Interviewer: The target is a FadR/GntR family transcriptional regulator from the Stutzerimonas stutzeri subgroup.

Target sequence: AGTFVRSNRDPSELLESLDHAALHDQLEVRRALEVEAARLAASRRTDDDLKAISDALGARASWTDAASLEAFVLRDAQFHLSIVRASHNAALVEMYRFFWAGLQNTIARTEAEKHLPEPTYQAHAAVYEAIVRGCPEQAAIAASELLTPALQALSSTTKKATNKPE

Starting binder: SDDDEEDYERLEELADEFKEAFERYQEKLEEFKDGDVDKDEVREALEEVKDIATEAVELLRKRAASQ

A model of the two together, with the target as the first chain:
Amino acid sequence: AGTFVRSNRDPSELLESLDHAALHDQLEVRRALEVEAARLAASRRTDDDLKAISDALGARASWTDAASLEAFVLRDAQFHLSIVRASHNAALVEMYRFFWAGLQNTIARTEAEKHLPEPTYQAHAAVYEAIVRGCPEQAAIAASELLTPALQALSSTTKKATNKPE
Amino acid sequence: SDDDEEDYERLEELADEFKEAFERYQEKLEEFKDGDVDKDEVREALEEVKDIATEAVELLRKRAASQ
Repeated sequence: AGTFVRSNRDPSELLESLDHAALHDQLEVRRALEVEAARLAASRRTDDDLKAISDALGARASWTDAASLEAFVLRDAQFHLSIVRASHNAALVEMYRFFWAGLQNTIARTEAEKHLPEPTYQAHAAVYEAIVRGCPEQAAIAASELLTPALQALSSTTKKATNKPE
Repeated sequence: SDDDEEDYERLEELADEFKEAFERYQEKLEEFKDGDVDKDEVREALEEVKDIATEAVELLRKRAASQ
């Protein structure tokens, strides 16, 4: 009964069921924090912040080795963390840092993310560009749009009970 | 103002609560990987994290709107 990870021979089914629902909730938390961080960053960024975000955007984009999803997720996290730091809200930074530090321990979550639509470089750049322009609501919209397709896909996938795209 | 101080204090409390809730979630996830808890316990712990994040975001939006 209460213990159900008895056999690791079918970990993808158990992890996918937990991963889809938990991943959806994790992405909602992520979106909530990142959207507000982008809004604040557009109002509060310094030139040093813009340099850090630009560098992280470039590092994310230039890393093209598909052999390590874990390294790519870390690059993506660093991009978003640079924006959160540009919000200059210590509580938000602390919440976001704890959120991502914990996700390093859940590689299975990262594996499930392989099958989600990935936002384009242009979608990430749009967040940065809105922050450069100092447009808080545009930054918030761009940040929200980064995660919307993945959230929509997770809602559809959990209803279909299929294990992935064909 | 007094409202601003209350909001700062509440936000700091929420950040502490978030850390504690997230640590509980991490513990539940490890216990799940060990077979000691079921997935509903992991989901419940994550819901707590989500609720705290939602309250924090609402407070941040309230402060931004007052500018």

Designer: All structures and binding outcomes here are computed predictions, with nothing measured experimentally.

Interviewer: Binder Q26 grazes target G102, and binder L46 rests on target A22, D25 and Q26. Does binding rise after Q26->L + L46->R?

Designer: No, predicted binding falls sharply, and no reliable pose emerges. Arginine may be hard to bury at position 46, though either replacement could be responsible.

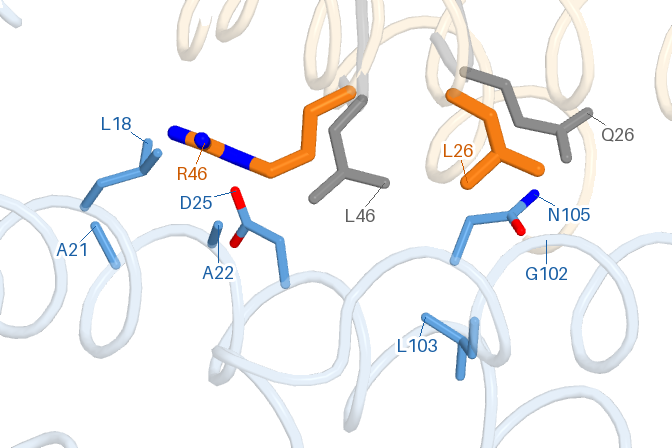
Q26->L + L46->R overlaid on the earlier pose near target A22, D25 and G102, with old side chains gray, new ones orange and target residues blue. In every panel, a dashed line is a polar contact in that particular model; the text counts only contacts that most of the models share.

Interviewer: Binder K19 lies against target F98, while binder A53 skims target V29 and L33. Does K19->R + A53->P gain or lose affinity?

Designer: It likely loses a great deal. The mutant cannot be placed confidently, perhaps because proline disrupts the binder's second helix.

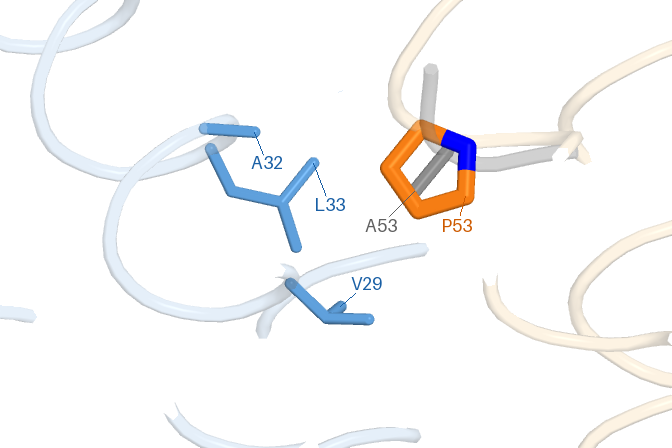
A53->P overlaid on the earlier pose beside target V29, A32 and L33.

Interviewer: Binder L29 grazes target T106, and binder F32 meets target L18. Binder L60 touches target E36 and L92, while binder R61 forms a salt bridge with that glutamate. Better or worse with L29->I + F32->Y + L60->R + R61->A?

Designer: Much worse, most likely, with no dependable pose. Putting charge against target L92 while removing a salt bridge could explain it.

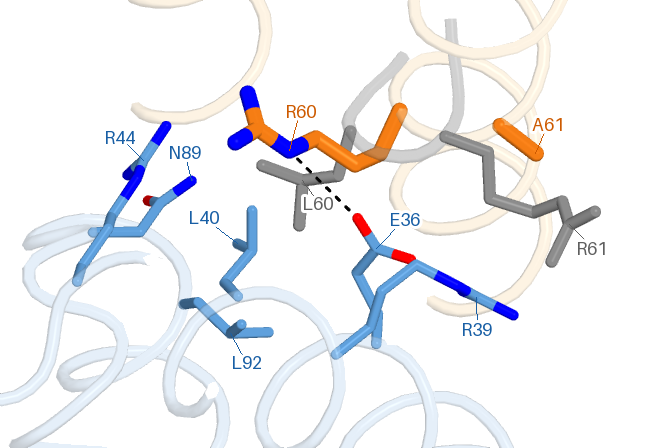
L60->R + R61->A near target E36, R39 and L92.

Interviewer: Binder F18 nestles against target V29, M95 and F99, and binder R61 pairs with target E36. Up, down or flat after F18->Y + R61->A?

Designer: Far down, in the prediction, and the placement is uncertain. A hydroxyl may suit that greasy patch poorly, but the salt bridge goes too.

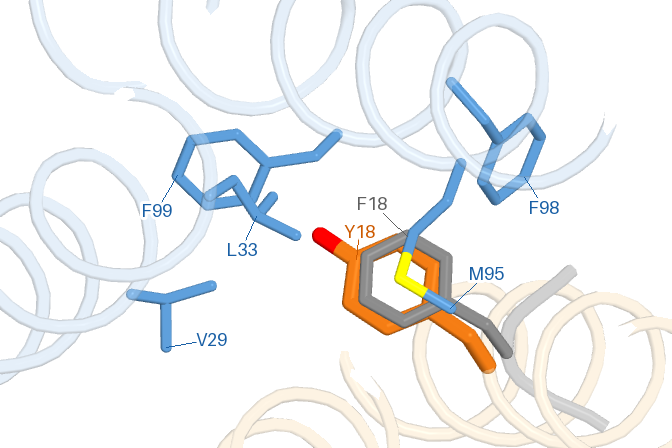
F18->Y among target V29, M95 and F99.

Interviewer: Binder G35, in the loop, has no steady partner, and binder A56 touches target M95. Does G35->A + A56->V raise binding?

Designer: No, predicted binding falls, so the start remains the incumbent. Valine still touches target M95, while binder L46 loses target Q26 and binder K19 gains target E94. These mixed shifts don't explain the decline.

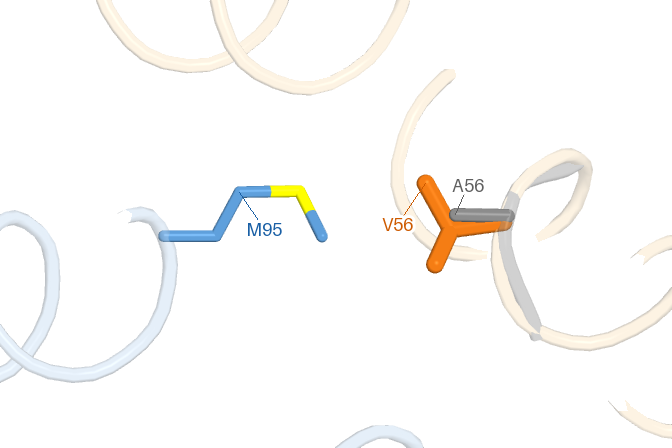
A56->V beside target M95.

Interviewer: Binder F22 contacts target F98, F99 and G102, and binder L46 contacts target A22, D25 and Q26. Is F22->M + L46->F likely to gain or lose affinity?

Designer: Likely to gain a lot, and it becomes the incumbent. Binder F46 spans target D25, Q26, V29 and F99, binder M22 rests on target F99, and binder Q26 hydrogen-bonds to target G102's backbone. A ring at 46 beside a flexible methionine may fill this surface better, though neither earns the credit alone.

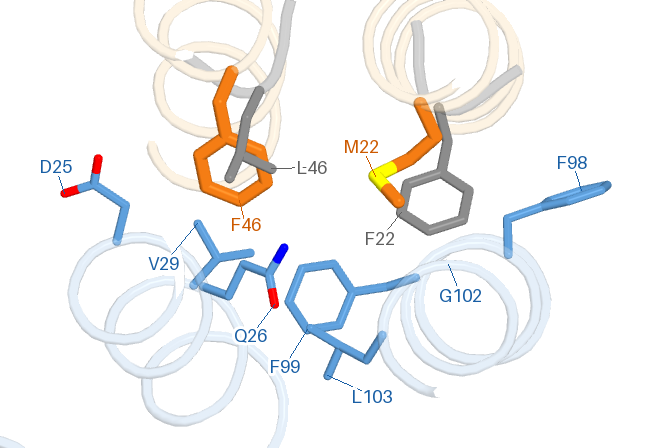
F22->M + L46->F against target Q26, V29, F98 and F99.

Interviewer: Binder A15 sits on target A91 and M95, and binder L29 brushes target L18 and T106. Does binding get better or worse with A15->V + L29->K?

Designer: Better, most likely, and both carry forward. Valine keeps alanine's partners, while binder K29 lies along target L18 and forms a salt bridge with target D19. Binder K19 also pairs with target E94. Fuller packing and matched charges may both help.

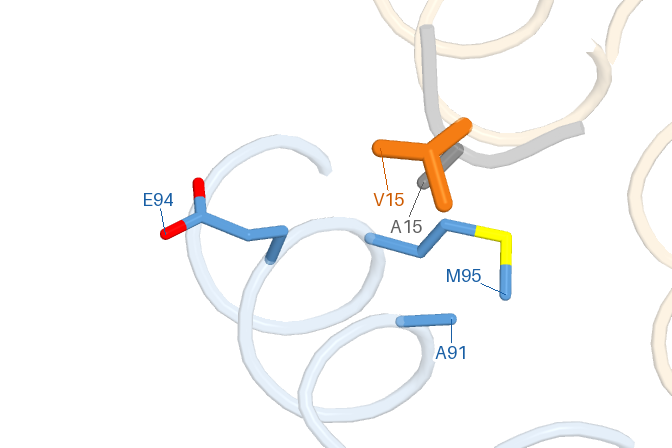
A15->V beside target A91, E94 and M95.

Interviewer: Binder Y25 hydrogen-bonds to target Q26, and binder R61 leans on target E36, near target R39. Which way does binding go after Y25->W + R61->I?

Designer: Down, as modelled. Tryptophan contacts target Q26 and L103 without the hydrogen bond, isoleucine hardly reaches the target, and the bridge to target D19 disappears. The lost polar contacts probably outweigh the added packing.

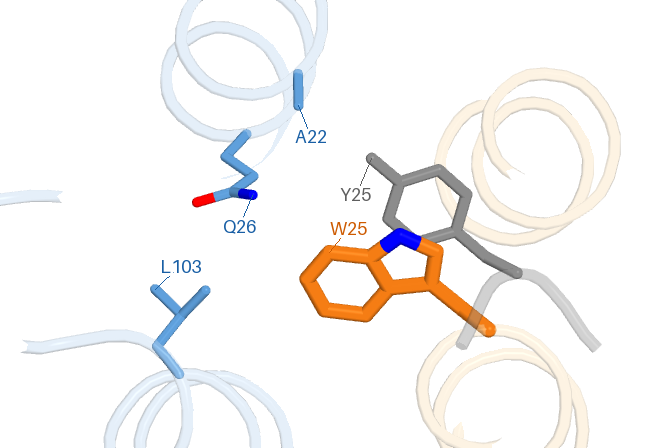
Y25->W near target A22, Q26 and L103.

Interviewer: Binder F46 now covers target D25, Q26, V29 and L103, and binder E47 sits near the like-charged target D25. Does binding rise after F46->Y + E47->L?

Designer: No, it is predicted to fall steeply. Tyrosine hydrogen-bonds to the target backbone but loses target L103, leucine only skims target D25, and the bridge to target D19 breaks. New hydrogen bonding may not repay burying a hydroxyl.

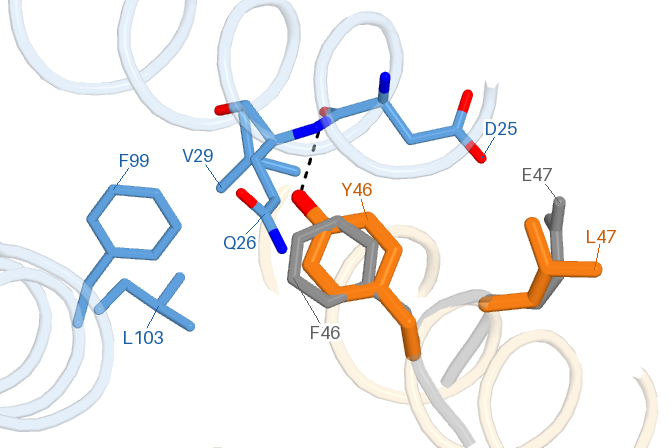
F46->Y + E47->L near target D25, Q26, V29 and L103.

Interviewer: Binder K29 engages target L18 and D19, and binder A53 lightly touches target V29 and L33. Would K29->M + A53->W gain or lose affinity?

Designer: A heavy loss is expected, with no convincing pose. Tryptophan probably overfills the space, and methionine cannot keep the salt bridge.

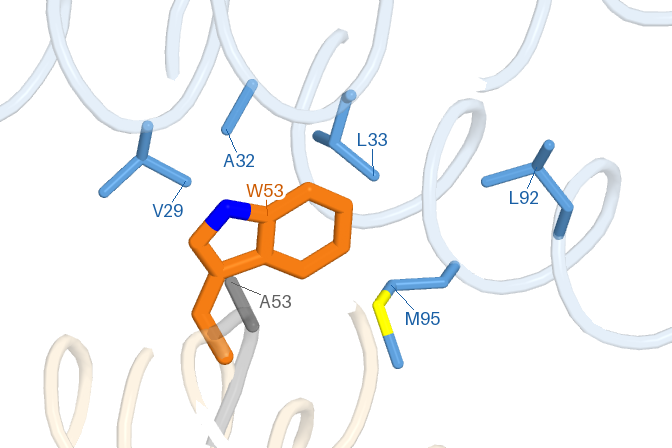
A53->W among target V29, L33 and M95.

Interviewer: Binder F18, M22 and F46 together cover target V29, M95, F98, F99 and L103, while binder K50 bridges to target D25 and E28. Better or worse with F18->L + M22->Y + F46->Y + K50->S?

Designer: Far worse, most likely. No trustworthy complex appears, plausibly because the hydrophobic core is reshaped just as the salt bridges go.

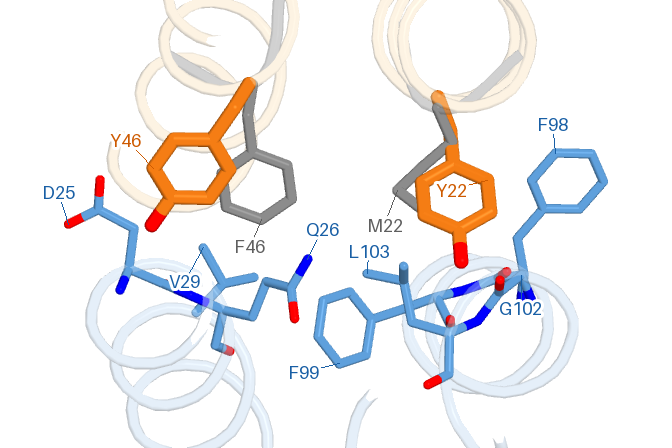
M22->Y + F46->Y overlaid on the earlier pose near target Q26, F98, F99 and L103.

Interviewer: Binder Y25 hydrogen-bonds to target Q26, and binder L60 touches target E36 and L92. Up, down or flat after Y25->S + L60->N?

Designer: Down, by prediction. Serine finds no steady partner, and asparagine trades target L92 for a hydrogen bond to target N89. The bond to target G102 also goes. New salt bridges elsewhere apparently cannot compensate.

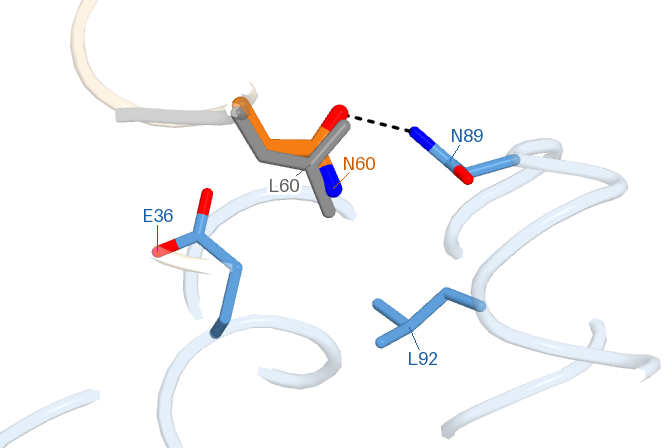
L60->N beside target E36, N89 and L92.

Interviewer: Binder Y8 and R63 lack steady contacts, binder E47 is near target D25, and binder L60 meets target E36 and L92. Does binding rise after Y8->E + E47->Q + L60->I + R63->M?

Designer: Yes, predicted binding rises, making this the incumbent. Isoleucine adds target N89 to leucine's partners, and binder R61 gains a salt bridge to target E137. The other new residues make no lasting contact. Closer packing and less repulsion from target D25 are plausible reasons, but no replacement is isolated.

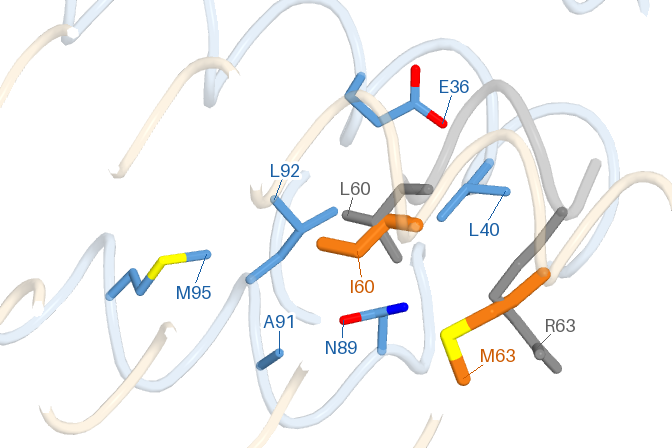
L60->I + R63->M with target E36, N89 and L92.

Interviewer: Binder V15 touches target A91, E94 and M95, and binder R61 bridges to target E36 and E137. Does V15->W + R61->Q gain or lose affinity?

Designer: It likely loses affinity. Tryptophan swaps target A91 for F98, glutamine offers target E36 a hydrogen bond but no charge, and binder K19 loses its bridge to target E94. Weaker charge pairing is a likely cause.

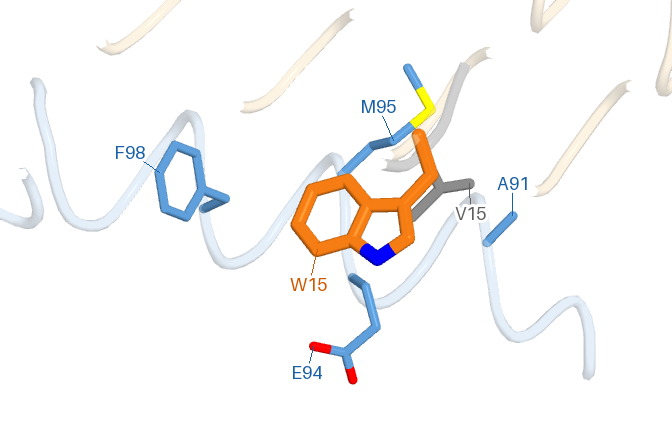
V15->W near target A91, E94, M95 and F98.

Interviewer: Binder K19 pairs with target E94 and touches target F98, while binder F46 stretches from target D25 to L103. Better or worse with K19->I + F46->Y?

Designer: Worse, most likely. Isoleucine keeps target F98 but forfeits the salt bridge, and tyrosine again misses target L103. Either loss could matter.

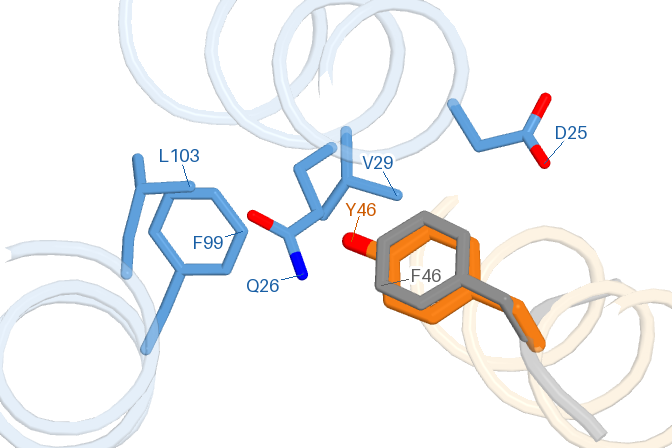
F46->Y beside target D25, Q26, V29 and L103.

Interviewer: Binder F18 rests on target M95 and F99, and binder K50 pairs with target D25 and E28. Up, down or flat after F18->Y + K50->L?

Designer: Down, as computed. Tyrosine hydrogen-bonds to target M95's backbone and shifts from target F99 to F98. Leucine touches target E28 and V29 but cannot pair with the acids, which probably contributes.

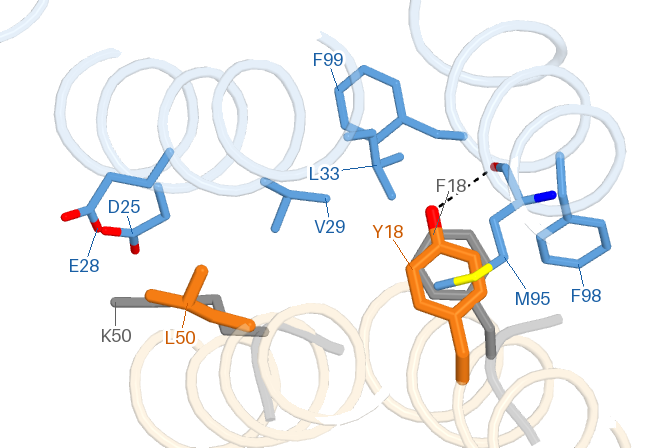
F18->Y + K50->L near target D25, E28, M95 and F99.

Interviewer: Which design comes out best overall?

Designer: The one carrying Y8->E + A15->V + F22->M + L29->K + L46->F + E47->Q + L60->I + R63->M. It is predicted to bind far better than the start, with a confidently modelled interface.

Its sequence: SDDDEEDEERLEELVDEFKEAMERYQEKKEEFKDGDVDKDEVREAFQEVKDIATEAVELIRKMAASQ

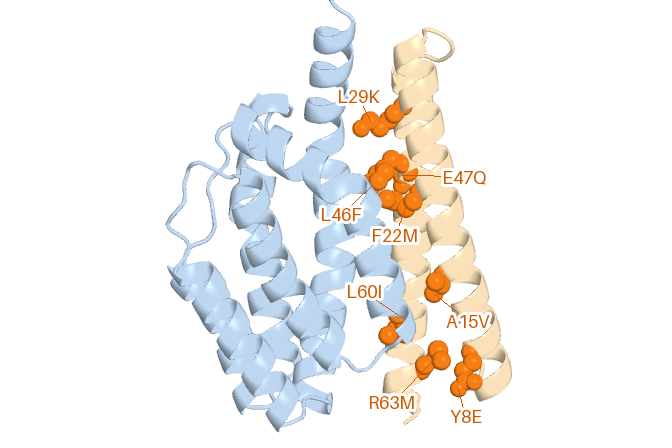
The whole final complex, with the target pale blue, the binder pale orange and side chains differing from the start as orange spheres.

Interviewer: What does this target want from a binder?

Designer: The predictions favor a hydrophobic center, with binder F18, M22 and F46 covering target V29, M95, F98, F99 and L103. Beside it, they favor compact, branched side chains: binder V15 on target A91 and M95, and binder I60 on target L92.

Around that center they favor positive charges facing the target's acids: binder K19 to target E94, K29 to target D19, K50 to target D25 and E28, and R61 to target E36 and E137. Binder Y25 and Q26 supply hydrogen bonds, and neutral Q47 avoids a like-charge pairing.

They disfavor mutants with tyrosine at binder position 18 or 46, proline or tryptophan at 53, polar residues at 60, a replaced Y25, or those positive charges removed. Since replacements always come in groups, each preference remains an inference.